# Side-chain replacements in a minibinder for a Bacillus ArpU regulator

The surface this binder covers is mostly helical, with nonpolar side chains lying among charged ones and loops contributing at the margins. It belongs to an ArpU family phage packaging/lysis transcriptional regulator from Bacillus, which the 91-residue minibinder meets with two helices.

Target sequence: MNQLSFFEDIDEKEMRRLVVKELKNYKALCVRMKNQEEQAQAGGIILFPKMKGDDKNHEIRFKQIERTLKHALDEDERRIIEMKYLGNEKVKDSYVYNELMMRRDNFYENKKNAIRLIATALGII

Starting binder: SLKKQVEGLANIIQFLRALKSDAFEHFMSVKEEYRAAVAAGTSTPEEQEAVRELLRRLKARVFRLSEYIRKARRQYYRVVAEYEAELRASS

Structure prediction before any mutation:
Amino acid sequence: MNQLSFFEDIDEKEMRRLVVKELKNYKALCVRMKNQEEQAQAGGIILFPKMKGDDKNHEIRFKQIERTLKHALDEDERRIIEMKYLGNEKVKDSYVYNELMMRRDNFYENKKNAIRLIATALGII
Amino acid sequence: SLKKQVEGLANIIQFLRALKSDAFEHFMSVKEEYRAAVAAGTSTPEEQEAVRELLRRLKARVFRLSEYIRKARRQYYRVVAEYEAELRASS
Repeated sequence: MNQLSFFEDIDEKEMRRLVVKELKNYKALCVRMKNQEEQAQAGGIILFPKMKGDDKNHEIRFKQIERTLKHALDEDERRIIEMKYLGNEKVKDSYVYNELMMRRDNFYENKKNAIRLIATALGII
Repeated sequence: SLKKQVEGLANIIQFLRALKSDAFEHFMSVKEEYRAAVAAGTSTPEEQEAVRELLRRLKARVFRLSEYIRKARRQYYRVVAEYEAELRASS
């Protein structure tokens, strides 16, 4: 099995794909929880029954991402993740680093570190 | 034997994963204490810089452990392939 350099490239790309997938799930769950909260205040009716599938795993991953965003990421790292992946619209990297007034090389280093920290928190790596 | 090498590498990977988990929890704990101290205004600029340097080293340790685990996993799969080939040749 002499594919170490090729394996490394696939690992980083696959790691990023998995992290982005989990960030989308995190955003969706945030919206769902807010909707349930608003319905409870309006009449006490729960409109969304418990999630189909493995609810324990989703709750664990949600809390892991929440902890990482709040406690593990530096401010620049957090701002990148929030603007790039947790916003309402899909945006280009250049839009993000221009809005954050961040040099391009610094942006990609911070993005890489943020993704690695989230991947660590989720047990992906 | 190749079987013992596979088992040894699996044990090493498991141990490194536990070390990384502990290192990551330690990093987050120190970062939370730093954020709380800054928010409360209970630290000097010199103390803040010392803790920022510690946080950089702790983050680097987490990433270094990730690299060690990745390298150990590559070796593990190499030895597994050799072991499986040995088994096929002896059947």

Every structure and outcome here is computed, and none comes from a binding experiment. Each variant is built from, and compared with, the working design, meaning the best so far. Replacements are always in the binder, and target residues are marked as such.

## 1. S66→W + R74→W

On helix 2, S66 grazes target T120 and I125, while R74 rests against target L4 and forms a salt bridge with target E8. Would two tryptophans change binding?

Prediction: No, essentially not. W66 lies against target M15, R116 and I125, whereas W74 only skims target D9. Added packing may offset the lost salt bridge. The starting binder remains the working design.

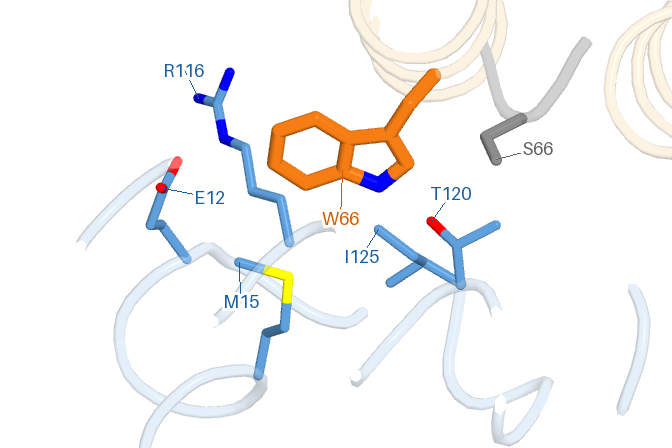
S66→W, with the old side chain gray, the new one orange, and target residues including M15, R116 and I125 blue. Each close-up shows one of several predicted models, with close polar atoms joined by dashes; the text counts only contacts that most of the models share.

## 2. H26→R + R74→E

H26, on helix 1, has no lasting contact with the target, and R74 pairs with target E8. Do these replacements weaken binding?

Prediction: No, binding looks unaffected. Neither new residue holds a target contact, which suggests that the salt bridge from position 74 is dispensable.

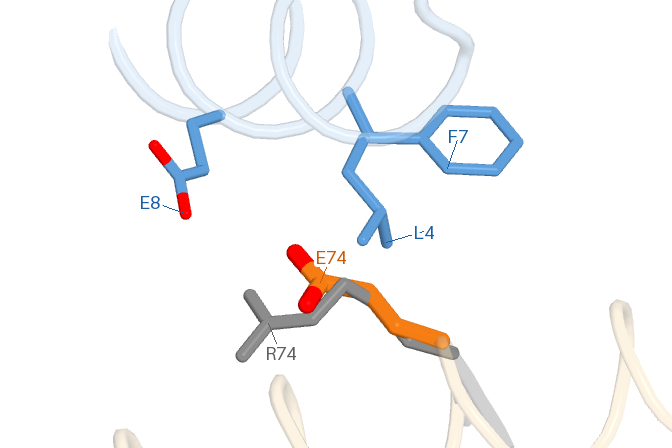
R74→E near target L4, F7 and E8.

## 3. M28→R + R35→S

On helix 1, M28 sits against target A72, and R35 hydrogen-bonds to target H71 and the backbone of target K70. Does this variant bring stronger binding?

Prediction: No, binding weakens. The binder cannot be placed reliably, so there are no new contacts to read. Arginine may suit the alanine poorly, or serine may be too short to keep the hydrogen bonds.

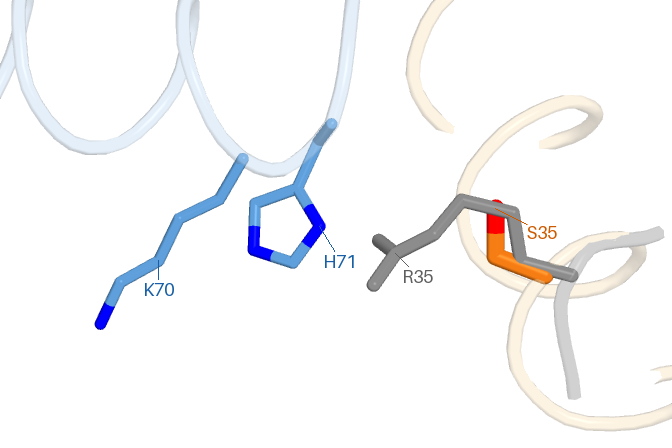
R35→S, overlaid on the working design's pose, with target K70 and H71.

## 4. F24→L + R70→H

F24, on helix 1, covers target A72, T120 and A121. R70, on helix 2, forms a salt bridge with target E8. What is the consequence for binding?

Prediction: Essentially unaltered binding. L24 keeps target T120 and A121, while H70 merely brushes target D9. Leucine apparently supplies enough nonpolar bulk, and this salt bridge also seems optional.

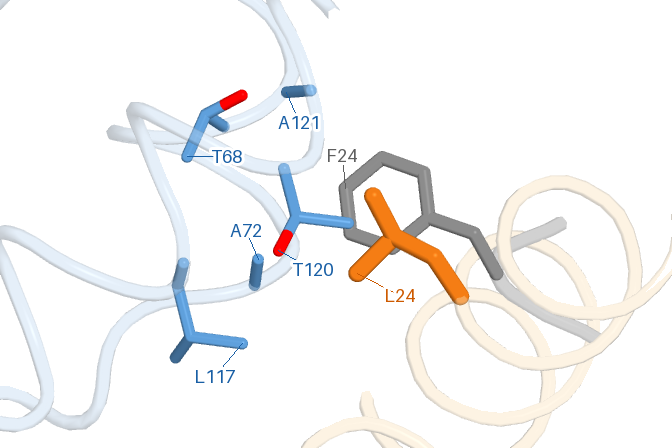
F24→L among target A72, L117, T120 and A121.

## 5. F24→V + R78→F

F24 occupies the patch around target T120 and A121, and R78, on helix 2, just reaches target L4. Would this variant bind any differently from the working design?

Prediction: Yes, far more weakly. No dependable bound arrangement emerges. Valine is shorter than leucine and less suited to a helix, so it may leave the patch unfilled, though F78 could contribute.

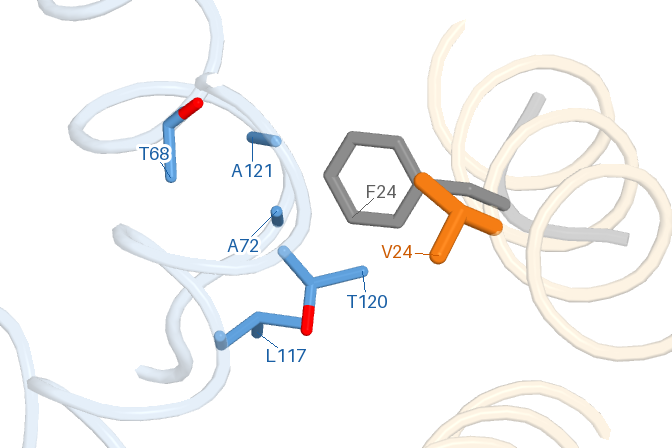
F24→V among target A72, L117, T120 and A121.

## 6. K59→H + V62→S

On helix 2, K59 forms salt bridges with target D74 and E77 and leans on target L117. V62 lightly touches target T120. Does replacing both weaken binding?

Prediction: Yes, greatly, and the binder's position becomes uncertain. Histidine lacks lysine's reach and reliable positive charge, probably a poor exchange beside two acidic residues. Serine also removes nonpolar surface.

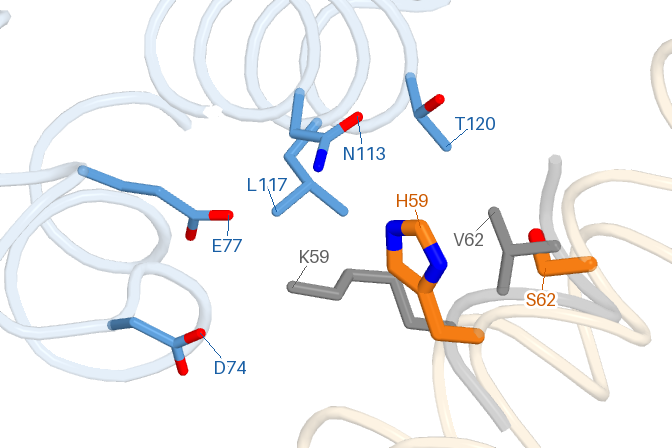
K59→H + V62→S, overlaid on the working design's pose, with target D74, E77, L117 and T120.

## 7. F24→Y + S66→K

F24 contacts target A72, T120 and A121, with S66 at the fringe of target T120 and I125. Does this pair produce stronger binding?

Prediction: No, binding weakens sharply, with no well-defined complex. Tyrosine's hydroxyl may be buried without a partner, or lysine may bring an unwelcome charge near target R116. The variant cannot separate these possibilities.

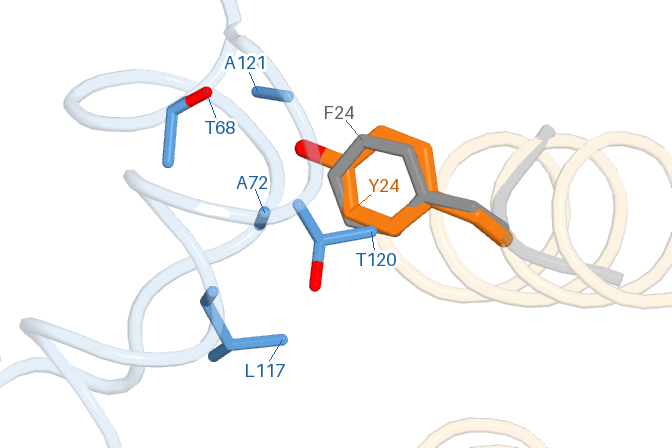
F24→Y, overlaid on the working design's pose, with target A72, T120 and A121.

## 8. E25→K + R78→E

E25, on helix 1, forms a salt bridge with target R67, while R78 hardly meets target L4. What does reversing both charges do to binding?

Prediction: Binding is about the same. Neither new side chain engages the target steadily, and M28 gains contact with target H71. The lost salt bridge seems to contribute little, as is common for charge pairs open to water.

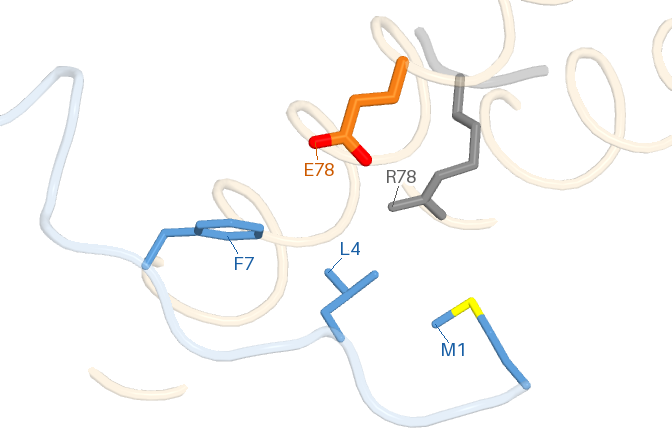
R78→E near target M1, L4 and F7.

## 9. F24→S + E25→Q

F24 lies on target A72, T120 and A121, and its neighbor E25 pairs with target R67. Would these replacements leave binding any different?

Prediction: Yes, much weaker, with no trustworthy placement of the binder. Since position 25 tolerates a charge reversal in variant 8, the likelier cause is small, polar serine leaving the nonpolar patch uncovered.

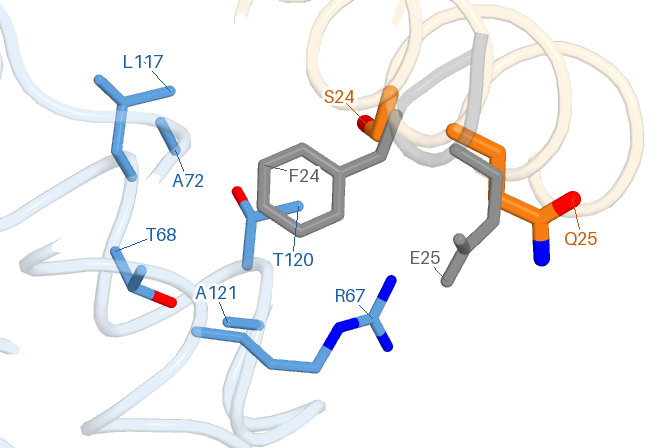
F24→S + E25→Q, overlaid on the working design's pose, with target R67, A72, T120 and A121.

## 10. K31→R + R35→N

On helix 1, K31 runs along target H71, A72 and L73 and forms a salt bridge with target D74. R35 hydrogen-bonds to target K70 and H71. Do these replacements weaken binding?

Prediction: No, they strengthen it greatly. R31 lies against target H71, L73 and D74 and hydrogen-bonds to the backbone of target A72, while N35 only grazes target K70. M28 gains target H71, and K59 loses its bridge to target D74. The new backbone bond may help seat the helix, but neither replacement can be credited alone. Both enter the working design.

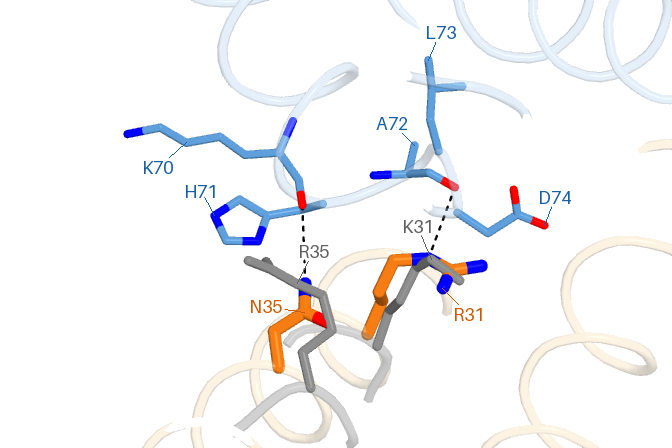
K31→R + R35→N beside target K70, H71, A72, L73 and D74.

## 11. R31→M + N35→Y

R31 now bonds to the backbone of target A72, and N35 has faint contact with target K70. Do two more hydrophobic residues bring stronger binding?

Prediction: No, binding weakens severely, and no reliable complex emerges. Methionine cannot donate arginine's hydrogen bond, and tyrosine may crowd the interface. Either could account for the loss.

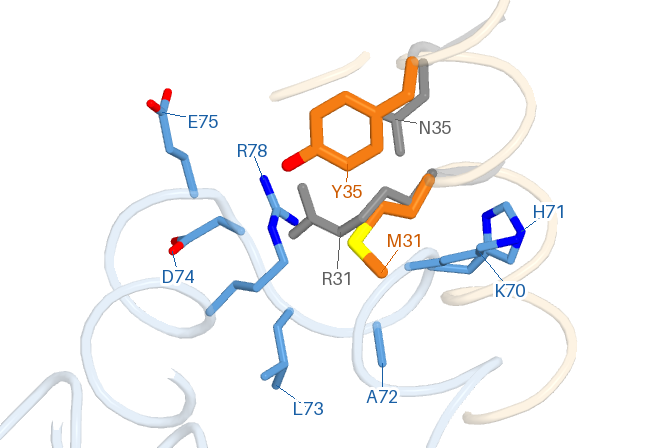
R31→M + N35→Y, overlaid on the working design's pose, with target K70, H71, A72 and D74.

## 12. E32→Q + F63→I

E32, on helix 1, touches target H71. F63, on helix 2, nestles against target N113, R116 and L117. What is the effect on binding?

Prediction: Greatly reduced binding. The binder shifts, and although Q32 keeps target H71, I63 scarcely reaches target N113 and R116. Losing the broad aromatic ring is the likelier cause, although the charge at 32 may matter too.

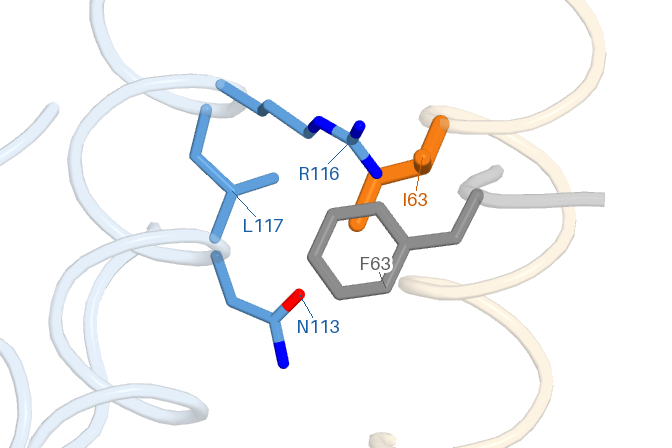
F63→I beside target N113, R116 and L117.

## 13. K20→L + R73→V

K20, on helix 1, contacts target T120 and hydrogen-bonds to the backbone of target I125. R73, on helix 2, forms a salt bridge with target D9. Would nonpolar replacements change binding?

Prediction: No, not appreciably. In a shifted pose, L20 keeps target T120, V73 meets target F7 and D9, and binder A10 and I13 also reach target F7. New packing may balance the lost polar bonds. The working design is retained.

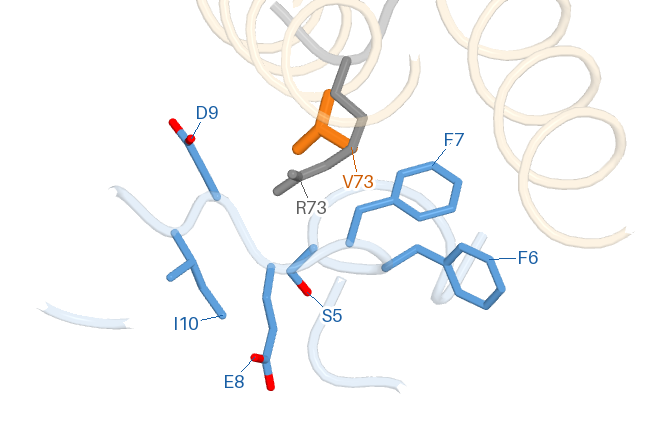
R73→V near target F6, F7, E8 and D9.

## 14. F27→Y + K59→S

F27, on helix 1, presses against target A72 and L117. K59 pairs with target E77 and also touches target L117. Does this variant weaken binding?

Prediction: Yes, by a wide margin, leaving the bound position unresolved. As in variant 6, removing the lysine is a plausible cause, but a hydroxyl added among the nonpolar contacts of position 27 could also be costly.

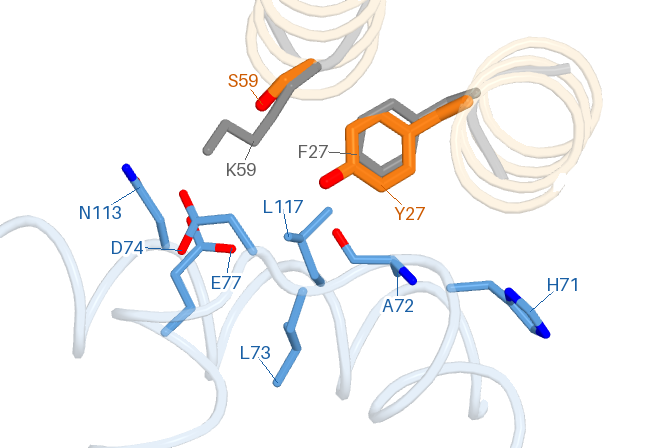
F27→Y + K59→S, overlaid on the working design's pose, with target A72, D74, E77 and L117.

## 15. R31→M + F63→H

R31 spans target H71 through D74, and F63 covers target N113, R116 and L117. Does replacing them give stronger binding?

Prediction: No, binding becomes far weaker. M31 touches target H71 and A72 without the backbone bond, H63 loses target R116, and F24 loses target A72. New polar contacts from K20, E32 and K59 apparently fail to compensate. Either replacement, or both, could be responsible.

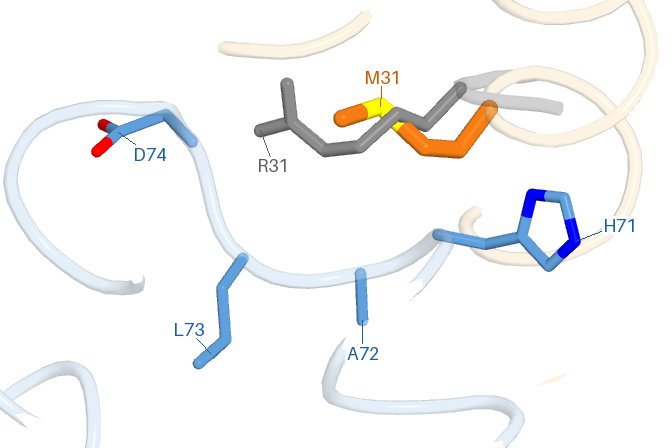
R31→M beside target H71, A72, L73 and D74.

## 16. R31→Q + R74→E

R31 holds the backbone of target A72, while R74 now only brushes target D9. What follows for binding?

Prediction: Much reduced binding. The binder moves, leaving Q31 in slight contact with target T120 and E74 near the like-charged target E75. R74→E is tolerated in variant 2, which points toward glutamine, though repulsion in this new pose may add to the loss.

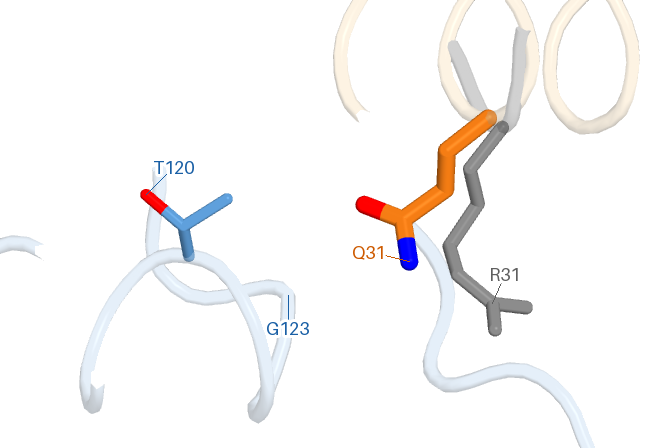
R31→Q, with the earlier binder overlaid on the new pose, near target T120 and G123.

## 17. R31→S + Y77→R

R31 contacts target H71 through D74, and Y77, on helix 2, rests on target F7. Would this variant bind any differently from the working design?

Prediction: Yes, more strongly. The binder shifts, and S31 sits against target H71 and hydrogen-bonds to its backbone. N35 also bonds to that histidine, while E32 and K59 gain salt bridges to target R67 and D74, respectively. K20 loses its bond to target I125, F24 leaves target A72, and R77 only skims target F7, E8 and D9. Small serine may let its neighbors settle against the target, but its effect is not isolated. Both replacements are kept.

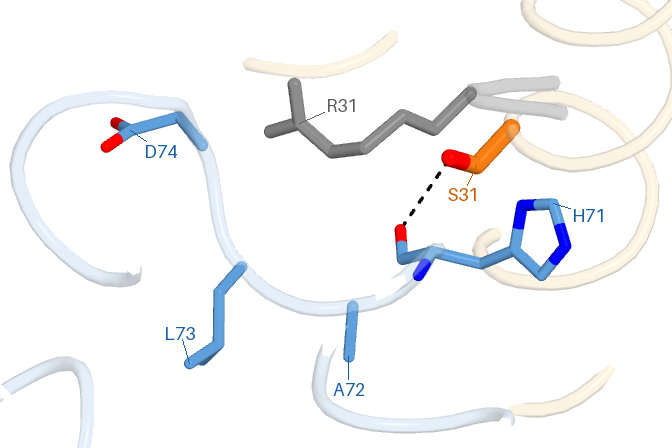
R31→S beside target H71, A72, L73 and D74.

## What this target wants from a binder

Variant 17 is the best design overall and is predicted to bind far more strongly than the start, from which it differs by K31→S + R35→N + Y77→R.

Final binder: SLKKQVEGLANIIQFLRALKSDAFEHFMSVSEEYNAAVAAGTSTPEEQEAVRELLRRLKARVFRLSEYIRKARRQYRRVVAEYEAELRASS

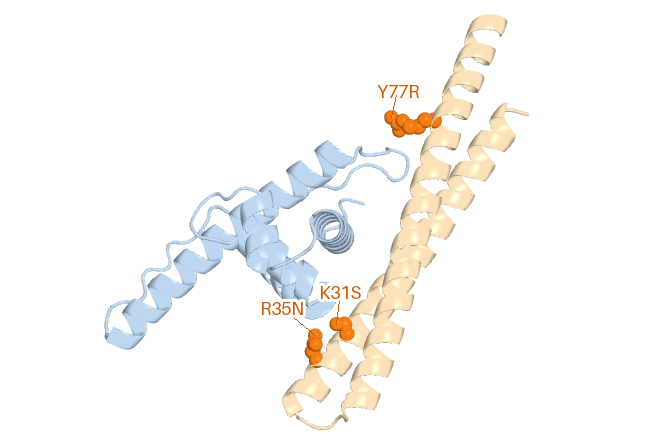
The final complex, with the target pale blue, the binder pale orange and side chains that differ from the start as orange spheres.

Because replacements come in pairs, preferences at single positions are inferences. The predictions favor a nonpolar center: phenylalanine or leucine at binder position 24 against target T120 and A121, F27 and M28 against target A72, and F63 against target N113, R116 and L117. Beside it, they favor the long, positive K59 facing target D74 and E77.

At position 31, the favored designs carry arginine or serine, each hydrogen-bonding to the target backbone at A72 or H71, together with asparagine at 35. Geometry appears to matter more than polarity alone, since the glutamine variant fares poorly. The polar contacts of binder positions 20, 25, 70, 73 and 74 can be exchanged or lost with little predicted effect.

The predictions argue against valine, serine or tyrosine at 24, methionine or glutamine at 31, histidine or serine at 59, and isoleucine or histidine at 63.